# A helical minibinder on a DinB-like protein

The starting design is a 68-residue minibinder with three helices, modelled against a DinB-like domain-containing protein from Candidatus Thorarchaeota. The target sequence may represent just one domain of that protein.

Target: MFEVMTAALKNSINGQHIHVDPIAALQNLTYEMASEIPGNGEHSCWHILYHIVFWQDLMLEALRGKEDVSWPKNNEPSWPNELPQDNKKWDELVQRFKLGIEEAYQSTENIESLEDLPSWPKVPVFRALMVLGQHNAYHIGEIVATRQALGFWPPSPDHKTF

Starting binder: SDFFGNLSPLQLYMYVSFASQLLDAYVEIVKEVGDEDSEEVKEFRDFLLDQLDDFIDDLFDDFFGDLN

Modelled complex:
């Protein structure tokens, strides 16, 4: 039963057969490029990836069974007020994203319960993983569109969508 | 407007994607078992329908509005 769901969850997280690989979508971005806001936009790739990782980190805390996840009162903390000052700040955010995806991907292999997560009422592990994958995919689509608007897409001459 | 008119673009995307993933899981279990009318497939189908109903309730929660 859970095995058929595992493949769908993995594809949602890594984009296989569905959407761009979320990690590949970030290829060849410097912190300067990631700080640029397209002329009709409100958010740079930095803002969007920060927003992704903010929610990903909280969802992963819940997936680990933490009993007191500090869910924010609204989405305002998920949208940063500051830009990265150097590639170190950008690379740290990208690394948190990559590690979080790997953890979510591994979590798909150990779905054994339909019980709600302790700090995410009415949401069992498999639904939390679906929400994580879907939220990431949606906002990765925004990153691709932002790169296109700024002339930074494709990330390389041999890029493949999936 | 209708039921889906109250959802943000993100929430609508999440609903459609969730339903599509559950349908894919259903198709795969039918292929694996080879009999859509078996008790195993019917029980799994009923489980998936319950999950879809629960997810719809989640979409109207303030949390899912904050994911924007």
């Amino acid at each position: 039963m859970f095995e058929v769901m595992t493949a769908a969850l993995k594809n949602s997280i890594n984009g296989q057969h569905i959407h761009v690989d979320p990690i590949a979508a970030l290829q060849n971005l410097t912190y300067e490029m990631a700080s640029e806001i397209p002329g009709n936009g409100e958010h740079s790739c930095w803002h969007i990836l920060y927003h992704i990782v903010f929610w990903q980190d909280l969802m992963l805390e819940a997936l680990r069974g933490k009993e007191d996840v500090s869910w924010p009162k609204n989405n305002e903390p998920s949208w940063p007020n500051e830009l990265p000052q150097d590639n170190k700040k950008w690379d740290e955010l990208v690394q948190r994203f990559k590690l979080g995806i790997e953890e979510a991907y591994q979590s798909t292999e150990n779905i054994e319960s339909l019980e709600d997560l302790p700090s995410w009422p009415k949401v069992p592990v498999f639904r939390a993983l679906m929400v994580l994958g879907q939220h990431n995919a949606y906002h990765i689509g925004e990153i691709v569109a932002t790169r296109q608007a700024l002339g930074f897409w494709p990330p390389s001459p041999d890029h493949k969508t999936f | 407007s209708d039921f889906f008119g109250n959802l943000s673009p993100l929430q609508l995307y999440m609903y459609v994607s969730f339903a599509s993933q559950l349908l894919d899981a259903y198709v795969e279990i039918v292929k694996e078992v080879g009999d859509e009318d078996s008790e195993e497939v019917k029980e799994f189908r009923d489980f998936l329908l319950d999950q879809l109903d629960d997810f719809i309730d989640d979409l109207f929660d303030d949390f899912f509005g904050d994911l924007n």

All structures and effects described here are model predictions, with no experiment behind them.

Binder helix 1 lies along the target helix carrying Met130, Gln134 and Tyr138. Helix 2 covers the target's N-terminus and Phe126, and surrounds target Arg127 with Gln51, Asp54 and Asp58. Helix 3 sets Leu67 against target Trp55, Met59 and His135, while the neighbouring binder residue, Asp66, faces a target loop.

## The target loop and the two long binder helices

The first variant, Asp66Asn, makes computed binding go up. The aspartate rests against target Trp55, Asn74 and Asn75; the asparagine keeps Trp55 and Asn74 and forms a hydrogen bond to the backbone of target Lys73. The side chains are similar in size, so a plausible reading is that a neutral group suits this spot beside a tryptophan better than a charged one. This variant becomes the current lead, on which further replacements are made.

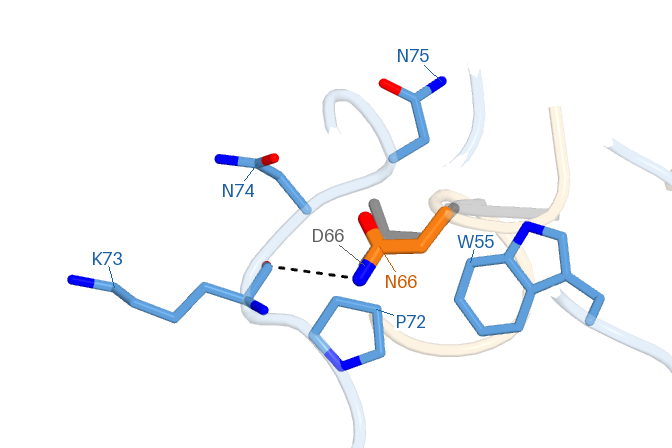
Asp66Asn beside target Trp55 and Pro72 to Asn75, with the old side chain gray, the new one orange and target residues blue. Here and below, any dashes link polar atoms that lie close in one sampled model; the text follows the consensus of the predictions, so the two can differ.

With Phe44Gln + Asp54Leu + Phe55Pro, all in helix 2, computed binding goes down sharply. In the current lead, Phe44 covers target Met1 and Met5, Asp54 forms a salt bridge with target Arg127, and Phe55 leans on that same arginine. The variant cannot be placed reliably on the target. Proline may disrupt the helix, but the loss cannot be assigned to any one replacement.

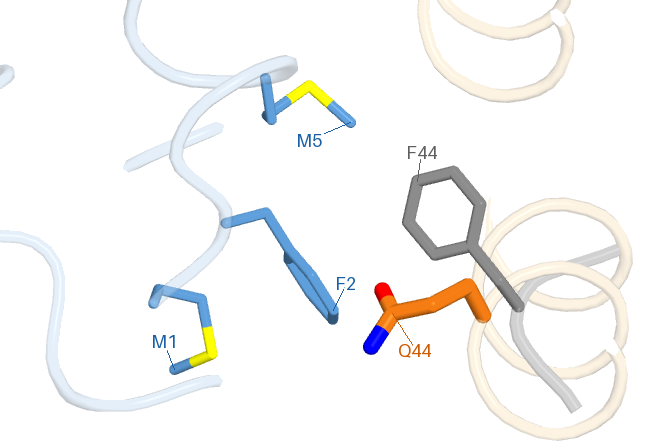
Phe44Gln with target Met1, Phe2 and Met5.

Computed binding goes up with Leu10Phe + Asp54Tyr. In helix 1, Phe10 meets the same target residues as the leucine, His135 and Tyr138, and its ring may fit those aromatic neighbours better. Tyr54 gives up the salt bridge and only grazes target Arg127, so that ion pair appears dispensable in this combination. Binder Asn66 also loses its hydrogen bond to target Lys73. Both replacements pass into the current lead, their separate contributions unknown.

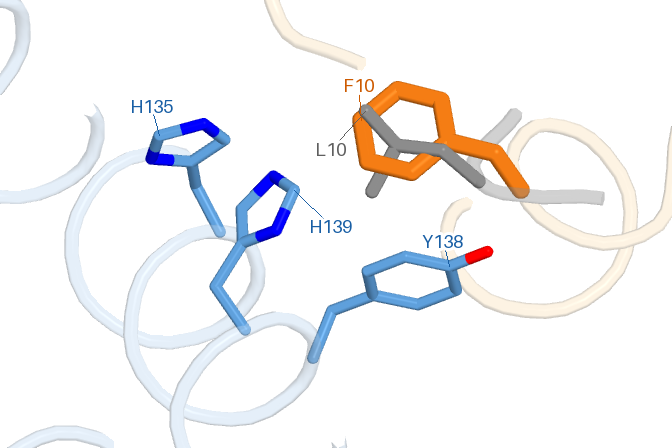
Leu10Phe with target His135, Tyr138 and His139.

Gln51Arg, in helix 2, sends computed binding far down. The glutamine lies against target Phe126 and hydrogen-bonds to Arg127, whereas the arginine variant has no dependable bound position. A longer, positively charged side chain next to a target arginine probably brings both crowding and repulsion.

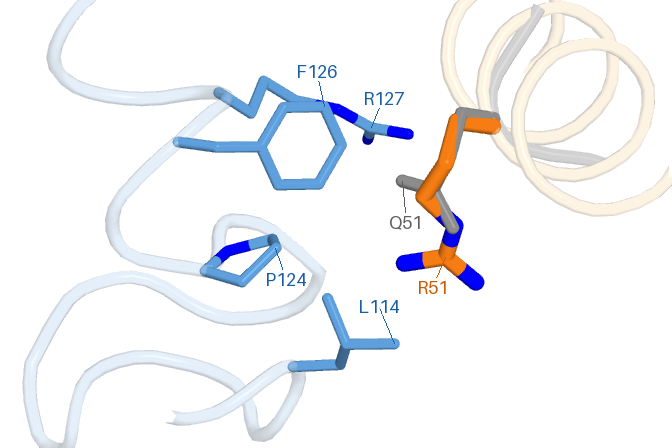
Gln51Arg among target Leu114, Pro124, Phe126 and Arg127.

Gln21His + Ile29Tyr + Asn68Lys leaves computed binding about level. In helix 1, His21 keeps the glutamine's contact with target Met130 and adds Ser12 and Ile18, while Tyr29 keeps target Val4 and adds Met1. At the binder's tail, Lys68 exchanges loose contacts for a backbone hydrogen bond to target His51. Added contacts need not add up to a gain, and the current lead stays as it is.

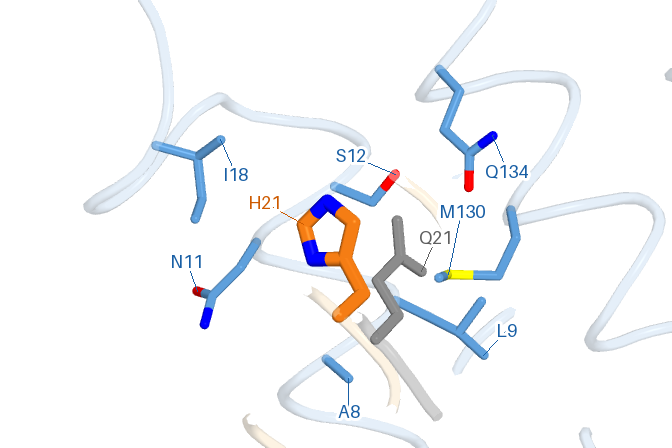
Gln21His with nearby target residues, including Ser12, Ile18, Met130 and Gln134.

## The pocket at target Trp55, Met59 and His135

For Tyr13His + Glu28Asp + Leu67Arg, computed binding goes down steeply. In the current lead, Tyr13 lies on target Gln134 and Tyr138, and Glu28 on target Val4. Leu67 fills the pocket while its backbone hydrogen-bonds to target His51, His135 and His139. No trustworthy complex emerges for the variant. A charge in this largely nonpolar pocket is a likely cause, though the two helix 1 replacements may contribute.

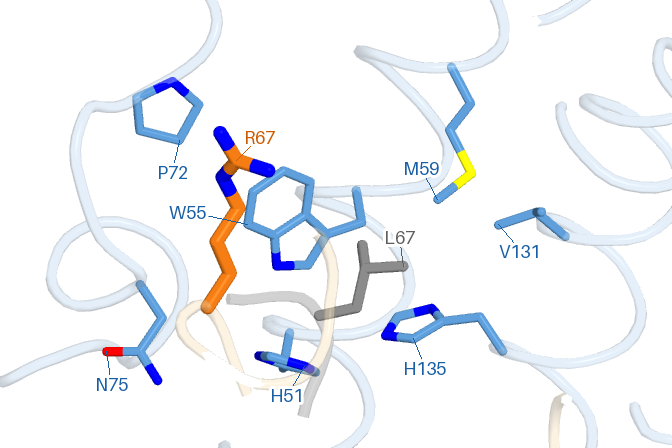
Leu67Arg laid onto the earlier design's pose, near target His51, Trp55, Met59 and His135.

Computed binding hardly moves with Leu67Met + Asn68Ser. Methionine, flexible and nonpolar, preserves the leucine's packing and backbone hydrogen bonds and also reaches target Val131. Ser68, like the asparagine, only brushes the target. The pair is tolerated but is not carried forward.

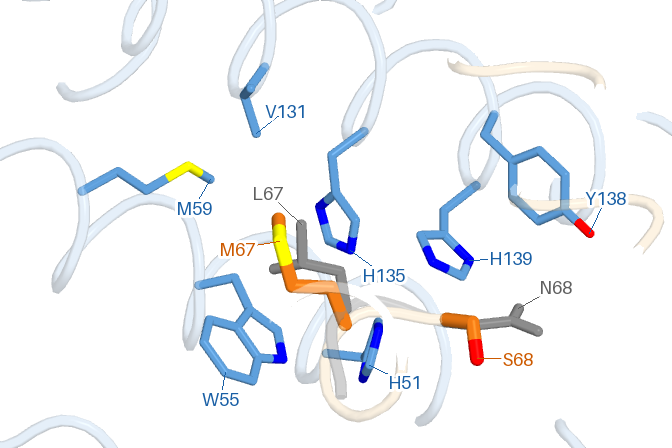
Leu67Met + Asn68Ser with target residues including His51, Trp55, Met59, Val131 and His139.

Leu67Val alone takes computed binding down by a large margin. The leucine's well-defined seat gives way to an uncertain placement of the whole binder. Valine is shorter and branches next to the backbone, so it probably falls short of target Met59 and suits the helix less well. Being hydrophobic is evidently not enough here.

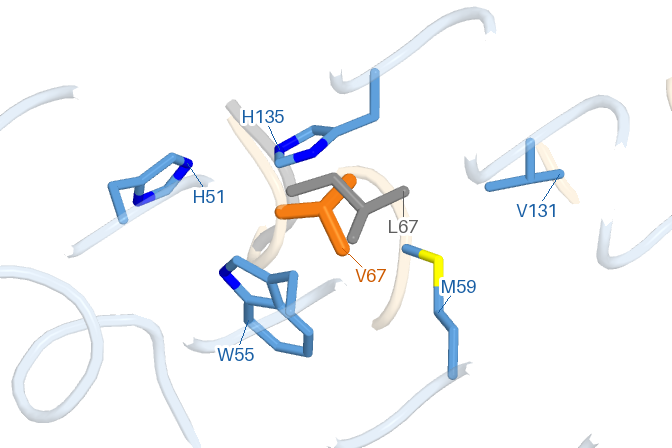
Leu67Val with target His51, Trp55, Met59, Val131 and His135.

Under Phe44Ile + Leu67Ile + Asn68Val, computed binding goes down. Ile44 loses the phenylalanine's hold on target Met1, Val4 and Met5. Ile67 retains the backbone hydrogen bonds and touches target Trp55 and His135, but no longer Met59, and position 68 stays peripheral. Thinner packing at either 44 or 67 could account for the decline.

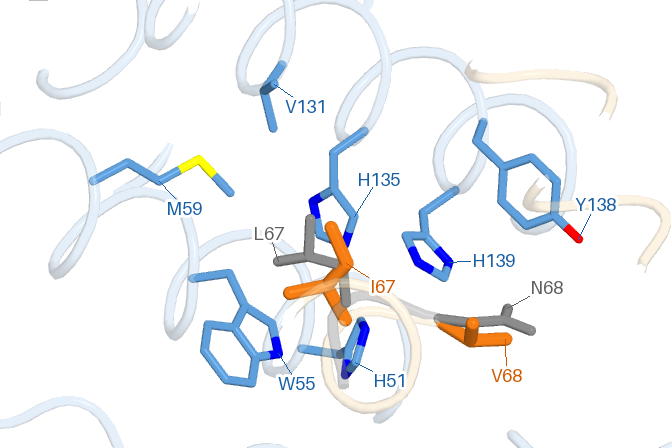
Leu67Ile + Asn68Val with target residues including Trp55, Met59, His135 and His139.

## Around target Tyr138 and Trp55

Phe10Trp + Glu43Leu + Asn66Phe brings computed binding up. Trp10 stays on target Tyr138 but leaves His135. In helix 2, Leu43 just reaches target Met1, where the glutamate has no consistent partner. Phe66 retains the asparagine's contacts with target Trp55, Asn74 and Asn75 and adds Lys73. A broad neutral ring may cover this loop well, although its share of the gain is not isolated. All three replacements join the current lead.

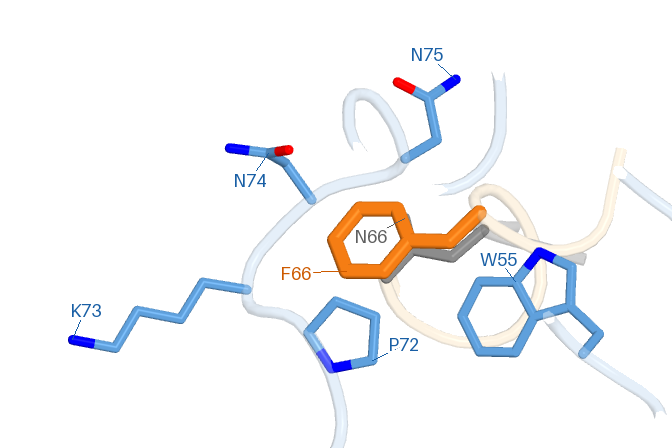
Asn66Phe beside target Trp55 and Pro72 to Asn75.

With Tyr13His + Glu39Pro + Leu67Met, computed binding goes a long way down. His13 keeps the tyrosine's hydrogen bond to the target Gln134 backbone and its contact with Tyr138, but stops packing against Gln134. Met67 again adds target Val131, and position 39 has no lasting target contact before or after. These modest shifts do not explain so large a drop. Since Met67 is tolerated in an earlier variant, suspicion falls on the smaller ring at 13 or the proline in helix 2.

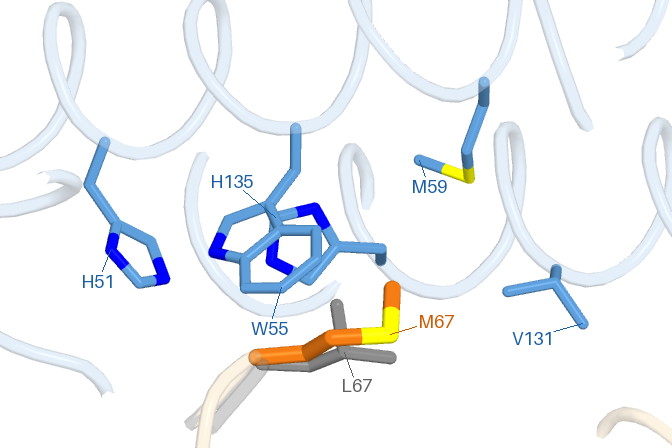
Leu67Met with target His51, Trp55, Met59, Val131 and His135.

Computed binding goes down for Tyr13Phe + Phe44Asp + Leu67Phe. Lacking the hydroxyl, Phe13 loses the hydrogen bond to target Gln134 but picks up Ala137. Asp44 holds target Met1 and loses Met5, placing a charge on a nonpolar patch. Phe67 trades packing on target His135 for Trp120 and Val131, which suggests that the bulkier ring sits differently in the pocket. This variant cannot separate the three effects.

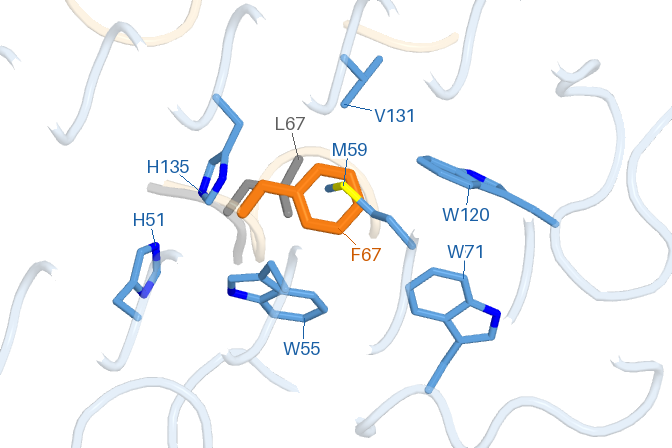
Leu67Phe with target residues including Trp55, Met59, Trp120, Val131 and His135.

Trp10Phe + Phe55Ile drives computed binding sharply down. Phe10 regains target His135 alongside Tyr138. Ile55 settles against target Arg127, whereas the phenylalanine lightly touches Arg127, Val131 and Gln134. Elsewhere, binder Leu48 loses target Phe126. The contacts at the replaced positions give little reason for a loss of this size.

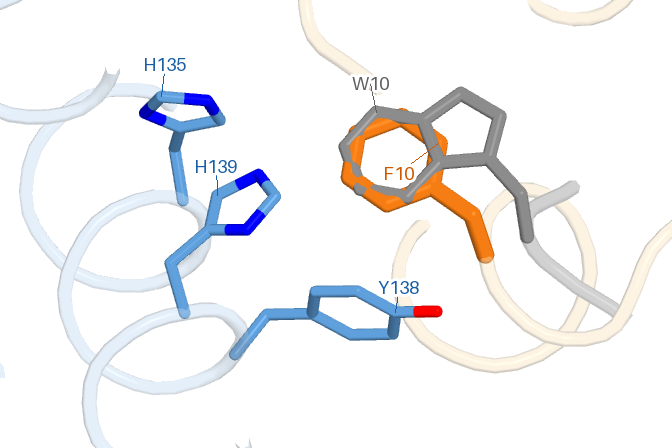
Trp10Phe with target His135, Tyr138 and His139.

With Trp10Phe + Tyr13Phe + Asn68Ser, computed binding goes up, and this becomes the current lead. Phe10 again adds target His135, Phe13 again exchanges its hydrogen bond for contact with target Ala137, and Ser68 remains at the edge. The two rings may together make a better nonpolar cover around target Tyr138. Each also occurs in a losing variant above, a reminder that a combination's outcome does not describe all its members.

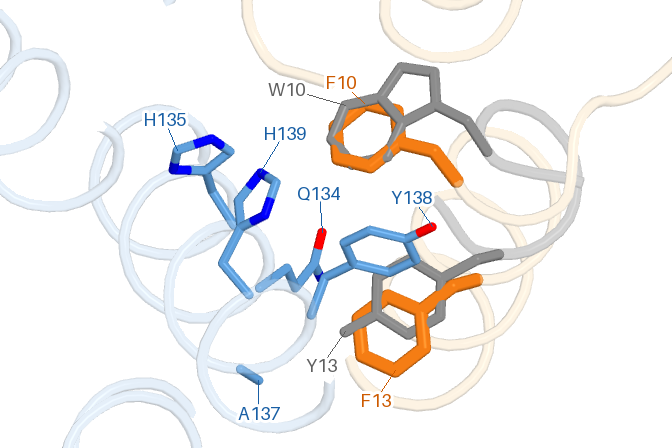
Trp10Phe + Tyr13Phe with target Gln134, His135, Ala137, Tyr138 and His139.

## The helix face from target Arg127 to Gln134

Phe55Ile by itself makes computed binding go far down. The phenylalanine lies against target Arg127 in the current lead, while the isoleucine has no stable target partner. Binder Leu48 and Gln51 also lose contact with target Phe126 and Pro124, respectively. The ring may therefore help position helix 2, and its removal probably explains much of the drop with Trp10Phe + Phe55Ile.

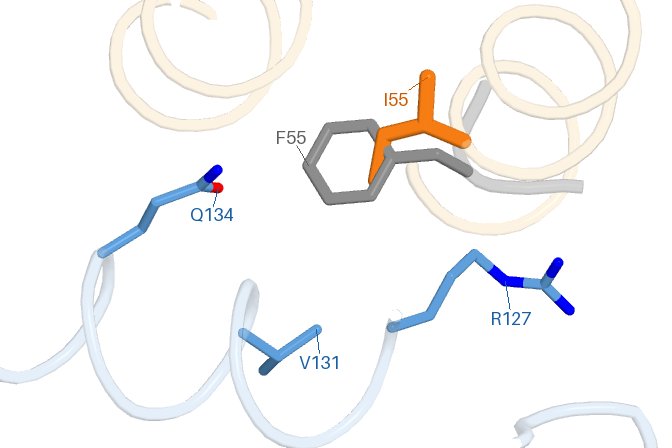
Phe55Ile with target Arg127, Val131 and Gln134.

After Ser17Ala, in helix 1, computed binding is essentially unchanged. Both small side chains rest on target Gln134, so the hydroxyl seems to contribute little in this setting. The current lead keeps serine.

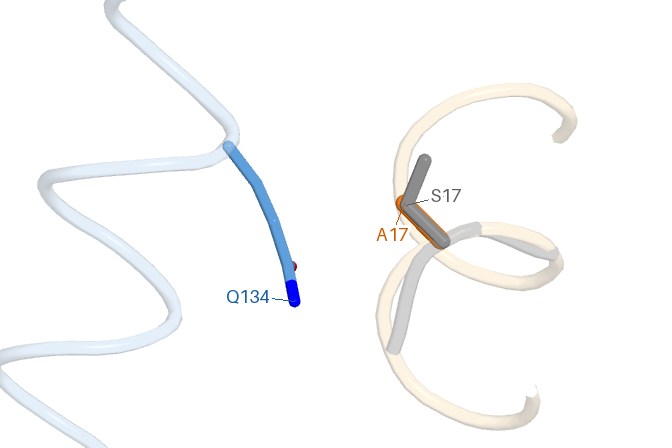
Ser17Ala beside target Gln134.

One helical turn along, Gln21Thr moves computed binding down. Glutamine hydrogen-bonds to target Ser12 and Gln134 while lying across Met130. Threonine touches target Ala8 and Met130 but makes neither bond. Reach is the likely issue, which also fits the earlier tolerance of histidine, a side chain long enough to touch Ser12.

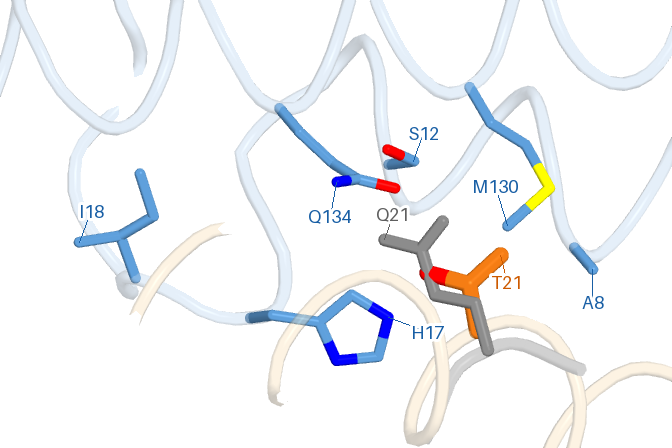
Gln21Thr with target residues including Ala8, Ser12, Met130 and Gln134.

## Binder helix 3 against the pocket and loop

Leu67Asn sends computed binding steeply down. The leucine's packing on target Trp55, Met59 and His135 has no counterpart to inspect, because the variant finds no convincing bound arrangement. Asparagine is close to leucine in size and shape, so polarity is the probable cause.

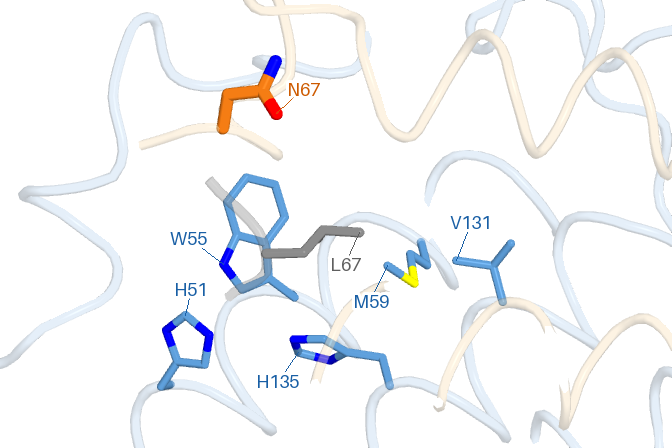
Leu67Asn laid onto the earlier design's pose, with target His51, Trp55, Met59, Val131 and His135.

With Phe66Tyr, computed binding holds about steady. Tyrosine retains the ring's contacts with target Trp55 and Lys73 to Asn75 and adds a hydrogen bond to the Lys73 backbone. That bond may merely repay the cost of taking the hydroxyl out of water. The current lead keeps phenylalanine.

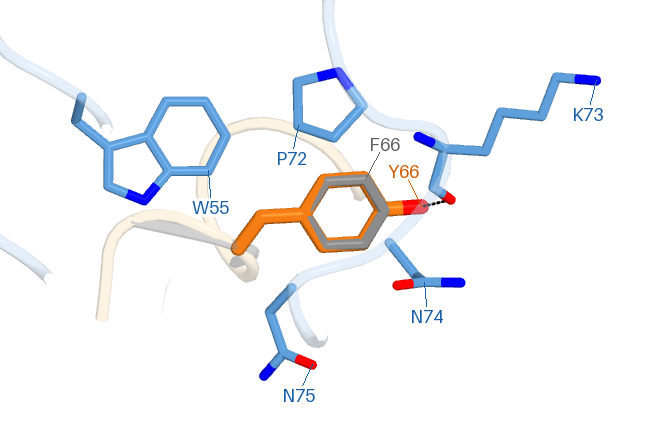
Phe66Tyr beside target Trp55 and Pro72 to Asn75.

## The whole interface

The best design overall is the one reached through Trp10Phe + Tyr13Phe + Asn68Ser. Relative to the start it carries Leu10Phe + Tyr13Phe + Glu43Leu + Asp54Tyr + Asp66Phe + Asn68Ser. Its computed binding is far higher, and its interface is predicted with confidence.

Final binder: SDFFGNLSPFQLFMYVSFASQLLDAYVEIVKEVGDEDSEEVKLFRDFLLDQLDYFIDDLFDDFFGFLS

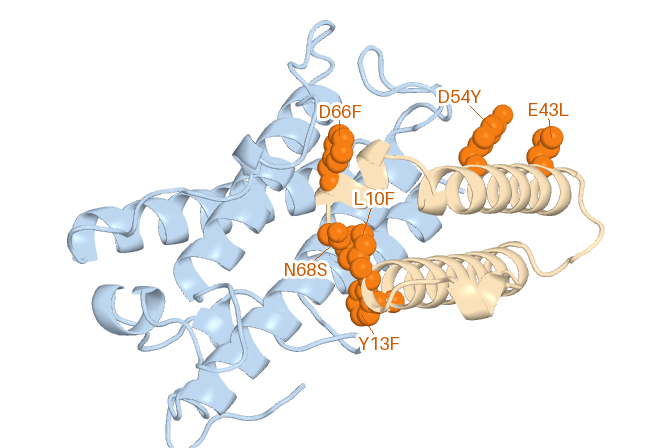
The whole final complex, with the target pale blue, the binder pale orange and side chains that differ from the start as orange spheres.

Against this target, the predictions favor a broad nonpolar surface with a few well-placed polar groups. On binder helix 1, that means phenylalanines at 10 and 13 around target Tyr138, although these gain only in combinations. Position 17 accepts serine or alanine, and position 21 favors a side chain with glutamine's reach toward target Ser12 and Gln134.

On helix 2, single replacements support keeping neutral Gln51 and aromatic Phe55 beside target Arg127, where binder Asp58 supplies a salt bridge. Evidence for Phe44 over the target's N-terminal methionines is consistent but comes only from combined replacements. On helix 3, the predictions favor an uncharged residue at 66, with phenylalanine and tyrosine about equal, and leucine in the pocket at 67, with methionine a possible substitute. Position 68 appears permissive.

The predictions argue most clearly against short or polar side chains at 67, arginine at 51, isoleucine at 55 and threonine at 21. They also suggest avoiding a charge in the pocket and proline in helix 2, though neither is examined alone.